Side-chain replacements in a nanobody modelled against PqqD

An asparagine at the junction of a loop and a helix marked the site on the target, the pyrroloquinoline quinone biosynthesis peptide chaperone PqqD from a Vulcanimicrobiota bacterium. Nothing was measured; all structures and effects on binding were computed.

Target sequence: MTAPSRPQLGKGVKLRHDRDGGVMLLVPEGALVLNPPAAMALGLVDGKRTLSEIVDAVVERFDVAPDRAADDIGTLLDRLAERGFILPAANEAS

Starting nanobody sequence: DVQLVESGGGLVQAGGSLRLSCAASGFTFSDYYMYWGRQAPGKGREWVSGIYADGDSTAYASSVKGRFTISRDNAKNTLYLQMNNLKPEDTALYYCVKQAEPSITFFGVTGESDYWGQGTQVTVSS

This is the structural model for those sequences.
Amino acid sequence: MTAPSRPQLGKGVKLRHDRDGGVMLLVPEGALVLNPPAAMALGLVDGKRTLSEIVDAVVERFDVAPDRAADDIGTLLDRLAERGFILPAANEAS
Amino acid sequence: DVQLVESGGGLVQAGGSLRLSCAASGFTFSDYYMYWGRQAPGKGREWVSGIYADGDSTAYASSVKGRFTISRDNAKNTLYLQMNNLKPEDTALYYCVKQAEPSITFFGVTGESDYWGQGTQVTVSS
């Protein structure tokens, strides 16, 4: 299963920033702890950005090899999509 | 039990260098993405640098890029951080961190927090 082309957060899913800089992904079942790279990547998941645009931002912010970042973001989004926390946006219709 | 023991911290003049080490035990070190975090007084925890399980790829926060080098020795179960051109802003308690799940690469997303060591203090004076 490939990662969504313009991913968006699922219903009832949002990022929560705490006072100490920690970030959680709030889901109907509870909360998932995010490290800073995951928090940034999921903060770019808005149904408008392509996977490639998300990868480019992560590469610039964290100076990570582009191929490695692409693979890891794809894996991240696939795992969350399998649980319904990430929804694929259709190709841009309007 | 997972144990992460950091060492190599100390007091150093601005412009100086330190090399941090982290001795790891209680898990298969070569299966895990590892990283360094730090916490300055009165501030939140900051992700500093990470390295993939096989050692092939690294990542750095922009604030340390070009000055810090992360490495690992999977045969010795040891993580390293070479810190050059240190600045007073680098003063912090530095933590060795194991991601919660194996082969979760750059992105940590779990119902459990990553495992943080006790830390080693780095103090950079002007």

Residues were numbered sequentially along each chain, without an antibody numbering scheme. Initially, the binder's CDR3 ran along target residues 32–35 and reached the adjoining helices, CDR2 faced target V64, R68 and D72, and the framework met target P36, P37, F62 and D63. Each design introduced replacements into the incumbent, the best binder so far.

The first design carried Y52F/G111S. Binder Y52 had rested against target R68 and D72, hydrogen bonding to the latter, while G111 grazed target A31 and L32. Predicted affinity came out behind the incumbent's, and the pair was dropped. No reliable pose emerged, but phenylalanine lacks the hydroxyl that can bond to a carboxylate, which may have contributed.

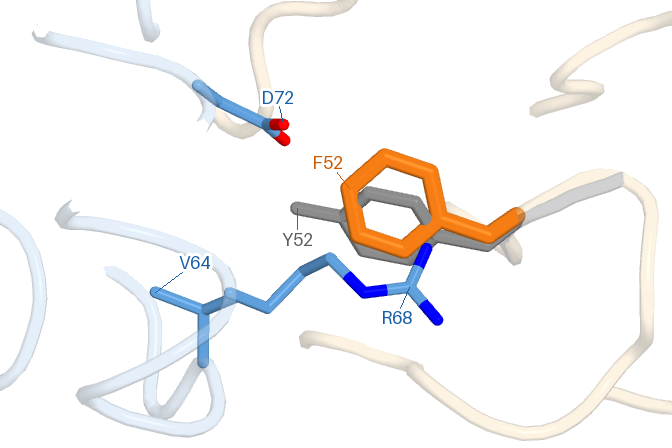
Y52F near target V64, R68 and D72, overlaid on the earlier pose, with the old side chain gray, the new one orange and target residues blue. The close-ups each come from a single predicted structure, whose polar contacts are dashed; a bond that most other predictions lack is treated as absent in the text.

Y52Q/T105H/T110I altered the same tyrosine along with T105, which touched target D72, and T110, whose backbone bonded to that of target V33. Modelled binding suffered, and the incumbent stayed. The variant could not be placed confidently. Glutamine can donate hydrogen bonds but may have substituted poorly for the ring, although either partner replacement could have been responsible.

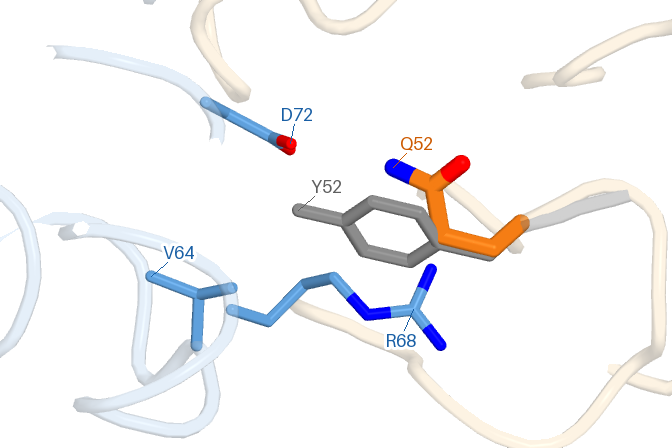
Y52Q overlaid on the earlier pose, with target V64, R68 and D72.

T110G alone removed the side chain from the residue paired with target V33. The expected affinity roughly equalled that of the incumbent, which was retained. Glycine kept the main-chain hydrogen bond, suggesting that the threonine side chain added little.

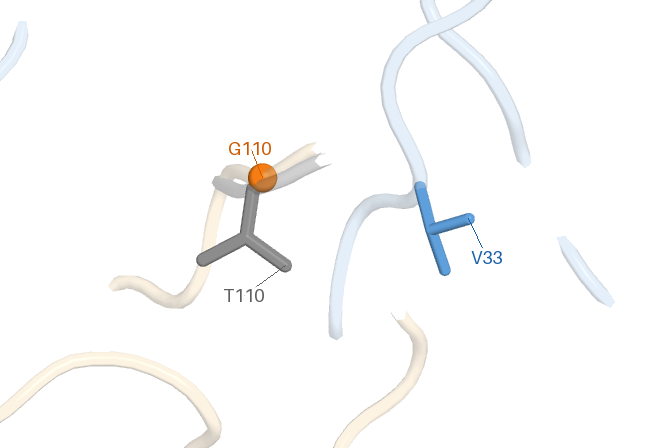
T110G beside target V33.

F106Y/S113R came next. Binder F106 had lain against target P37, V58, F62, V64 and D72, its backbone bonding to N35 and D72, while S113 only brushed target V33. Computed affinity fell behind the incumbent's, and neither replacement was kept. The pose was uncertain; a hydroxyl may have been unwelcome among mostly nonpolar neighbours, but the arginine's effect was not separated.

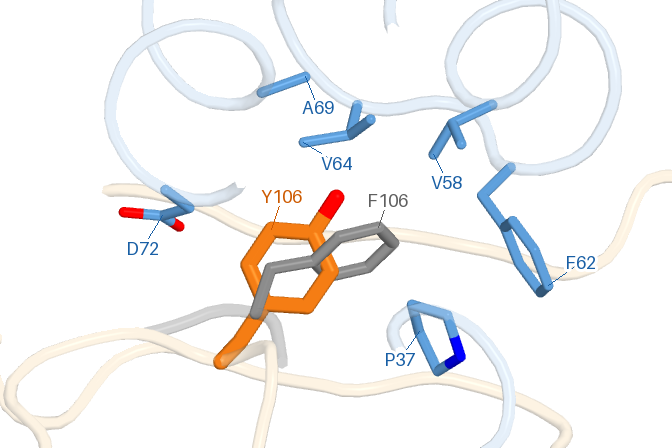
F106Y among target P37, V58, F62, V64, A69 and D72.

In F107S/G108E, the original phenylalanine had occupied a pocket formed by target P37, A38, A41, V58, D72, I73 and L76, and the glycine backbone had bonded to target N35. Predicted binding weakened, leaving the incumbent in place. No dependable pose resulted. Serine presumably left the largely hydrophobic pocket unfilled, and glutamate may have crowded the target loop.

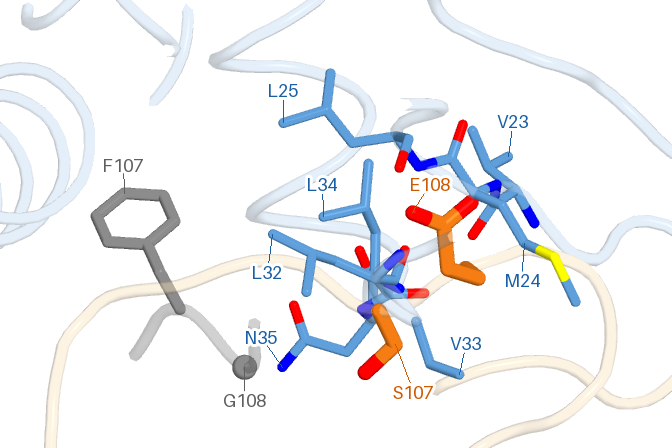
F107S/G108E overlaid on the earlier pose, with target V23–L25 and L32–N35.

Y33F/G111H combined a CDR1 position lacking steady target contact with the glycine that skimmed target A31 and L32. The modelled affinity exceeded the incumbent's, and both replacements were carried forward. H111 now leaned on target L32, plausibly burying surface that glycine could not cover. F33 still made no steady contact, though an indirect contribution remained possible.

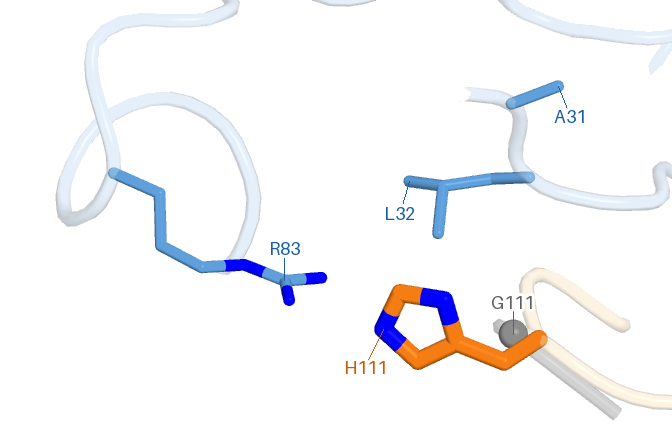
G111H with target A31, L32 and R83.

T58N/F107H replaced a CDR2 threonine that lightly touched target D63 and V64, together with the pocket phenylalanine. Set against the incumbent, predicted affinity came out far behind, and the design was discarded. Its placement was unresolved. Histidine is aromatic but smaller and more polar, so burying it among the target's aliphatic side chains was probably costly.

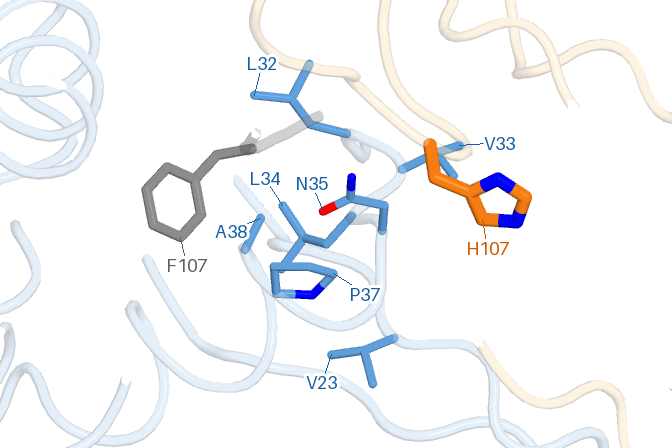
F107H overlaid on the earlier pose, with target V23, L32–N35, P37 and A38.

E101R/F106M/V109T changed three CDR3 residues. E101 had no steady partner, F106 now contacted target P37, F62 and V64, and V109 touched target L32, L34 and L76. Computed binding improved, making this the incumbent. M106 preserved those contacts and the backbone bond to target N35, T109 retained only L34, and R101 had no steady contact. Elsewhere, binder S62 and H111 gained hydrogen bonds to the backbones of target R61 and A31, respectively. Flexible methionine may have let the interface settle, but no single replacement could be credited.

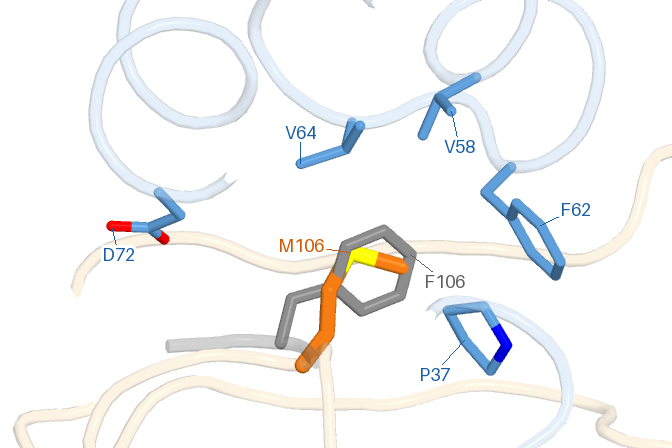
F106M among target P37, V58, F62, V64 and D72.

D56A/S57N/F107P altered the pocket residue and two partners of target R68: D56 had formed a salt bridge with it, and S57 a hydrogen bond. Expected affinity trailed the incumbent's by a wide margin, and the design was set aside without a credible pose. Alanine cannot pair with a charge, and proline restricts the backbone while offering less bulk than phenylalanine, so both regions may have been disturbed.

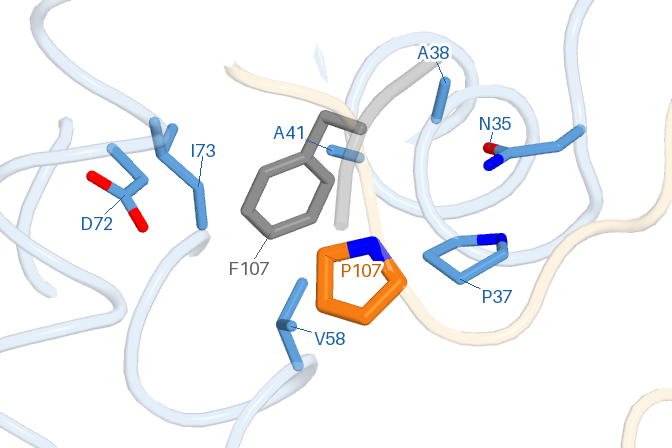
F107P overlaid on the earlier pose, with target N35, P37, A38, A41, V58, D72 and I73.

D56N/F107E neutralised the aspartate paired with target R68 and put an acid at the pocket position. Predicted binding suffered severely, and the incumbent stood. The model found no convincing arrangement. Burying a carboxylate near target D72 would be unfavorable, and losing the salt bridge may have compounded this.

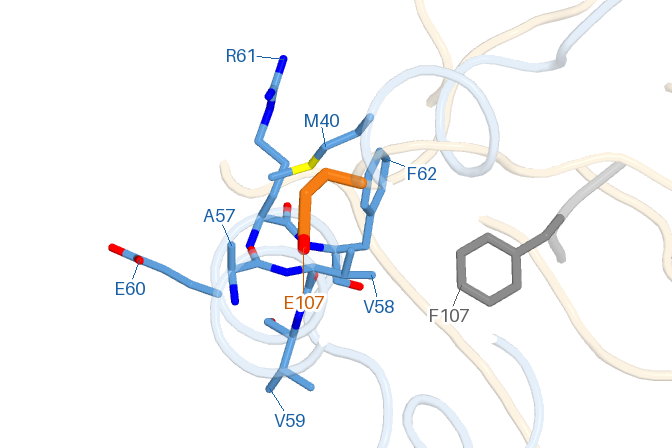
F107E overlaid on the earlier pose, with target M40 and A57–F62.

Y35F/Y52F removed hydroxyls from binder Y35, in marginal contact with target N35, and Y52, bonded to target D72. Modelled affinity came out far behind the incumbent's, so both tyrosines stayed. The pose was again uncertain. A second setback involving Y52F pointed to its hydrogen bond, without excluding a role for binder Y35.

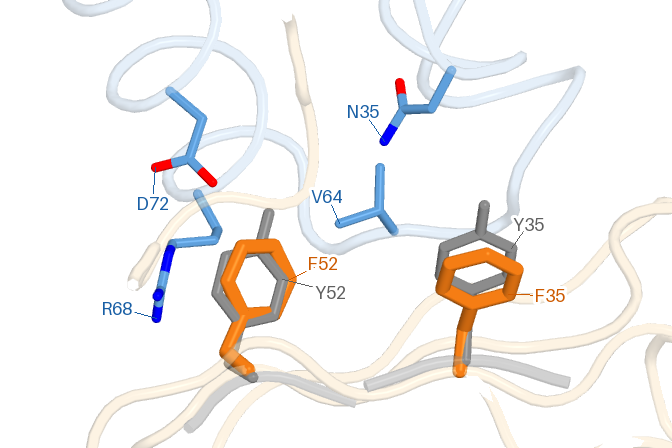
Y35F/Y52F with target N35, V64, R68 and D72.

T110G was then made in the current incumbent, where T110 still paired with the backbone of target V33. The predicted affinity surpassed the incumbent's, and glycine was adopted. The same bond persisted, so the contacts did not explain the gain. Since this replacement had earlier been neutral, its value apparently depended on context, perhaps the new neighbours T109 and H111.

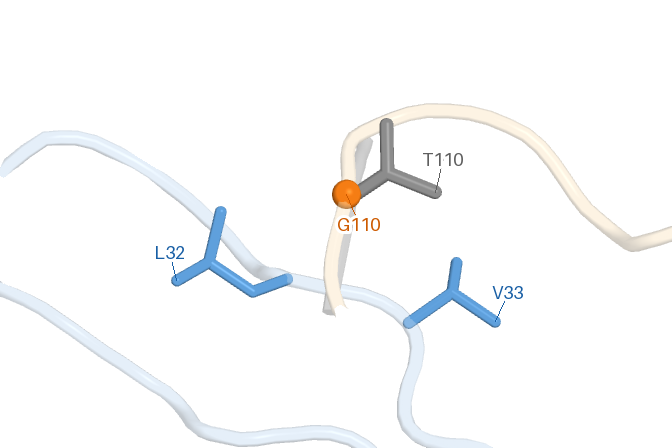
T110G beside target L32 and V33.

A53P/H111Y changed a CDR2 alanine without steady target contact and the histidine resting on target L32. Computed binding improved, and both replacements were kept. Y111 lay along target V33, L34, N35 and P36 and formed a main-chain hydrogen bond with V33, which binder E112 now also touched. The extended pairing and broader ring contact offered a likely explanation, although proline might also have stiffened CDR2.

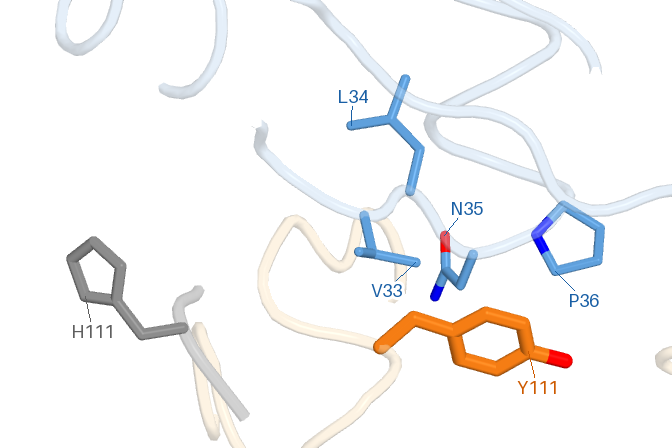
H111Y with target V33–P36, the old binder overlaid on the new pose.

G108L/T109I/E112I replaced residues that had contacted target N35, L34 and V33, respectively. Expected affinity fell far short of that of the incumbent, which remained. L108 kept its backbone bonds and pressed against target N35, while I109 reached target L25, L32, L34 and L80. However, I112 had no steady contact, Y111 lost its bond and packing with target V33, and S57 lost its packing against target R68. The added bulk seemed to gain hydrophobic contact at the expense of backbone pairing.

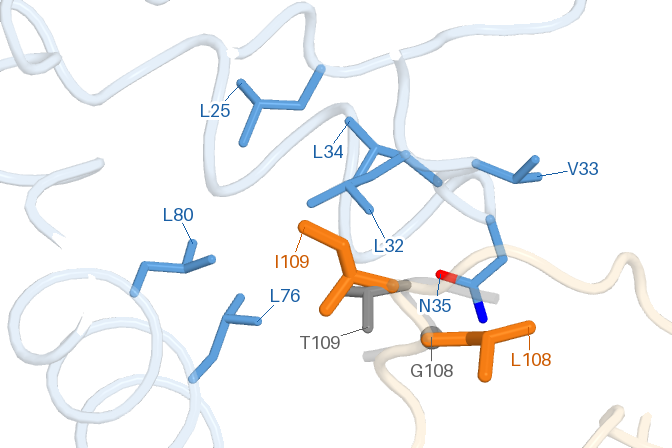
G108L/T109I with target L25, L32–N35, L76 and L80.

Y52K/A59V replaced the tyrosine against target R68 and D72 and an alanine touching target V64. Predicted affinity came out far behind the incumbent's, and the pair was rejected. K52 placed a positive charge near target R68, probably causing repulsion, and lacked the bond to D72. V59 touched target F62 as well as V64, binder Y60 switched its backbone bond from target F62 to D63, and binder Q99 lost its bond to target N35, suggesting a shifted interface.

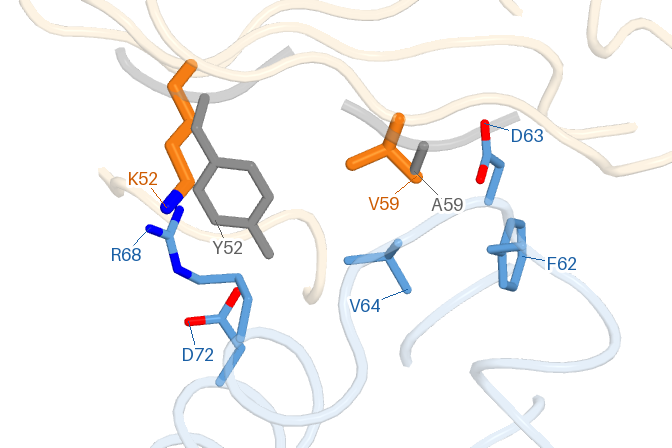
Y52K/A59V with target F62, D63, V64, R68 and D72.

A59N/G108T/T109K enlarged residues that had met target V64, N35 and L34, respectively. Modelled binding suffered greatly, and the incumbent was unchanged. N59 added contact with target F62, T108 added packing and a hydrogen bond with target N35, and K109 moved to target L76 and L80. Meanwhile, binder Q99 and S62 lost their bonds to target N35 and R61, and S57 its packing on target R68. The new contacts apparently failed to compensate for those displaced.

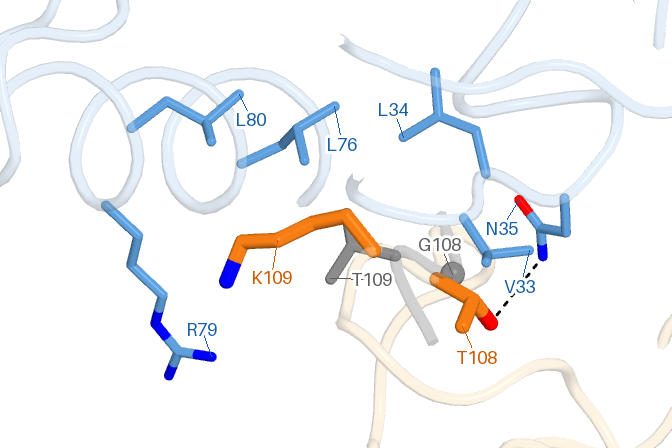
G108T/T109K with target V33–N35, L76, R79 and L80.

The best design overall was the one produced by A53P/H111Y. It differed from the start by Y33F/A53P/E101R/F106M/V109T/T110G/G111Y and was predicted to bind far better, with a confidently modelled interface.

Final sequence: DVQLVESGGGLVQAGGSLRLSCAASGFTFSDYFMYWGRQAPGKGREWVSGIYPDGDSTAYASSVKGRFTISRDNAKNTLYLQMNNLKPEDTALYYCVKQARPSITMFGTGYESDYWGQGTQVTVSS

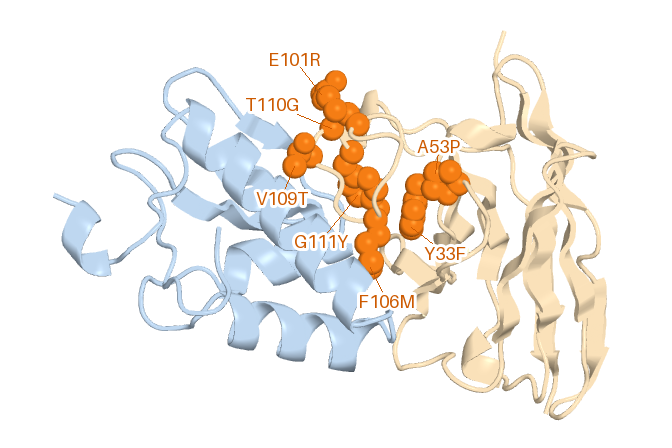
The whole final complex, with the target pale blue, the binder pale orange and side chains differing from the start as orange spheres.

The predictions favored a binder with phenylalanine at 107 in the target's hydrophobic pocket and tyrosine at 52 against target R68 and D72. Along target residues 33–36, they favored glycine at 108, a compact residue such as threonine at 109, glycine at 110 in the later background, and a ring at 111, with tyrosine in the best design. Methionine at 106 suited the nonpolar patch of target P37, F62 and V64. Binder W47 and A59 supplied further packing, Y60 and S62 backbone bonds, and S57, K65 and Q99 polar links to target R68, D63 and N35.

Because only T110G was tested alone, these preferences were largely inferred from combinations. On that basis, the predictions disfavored polar residues or proline at 107, loss of tyrosine or a positive charge at 52, and added bulk at 108 and 109 that gained contacts while displacing existing hydrogen bonds.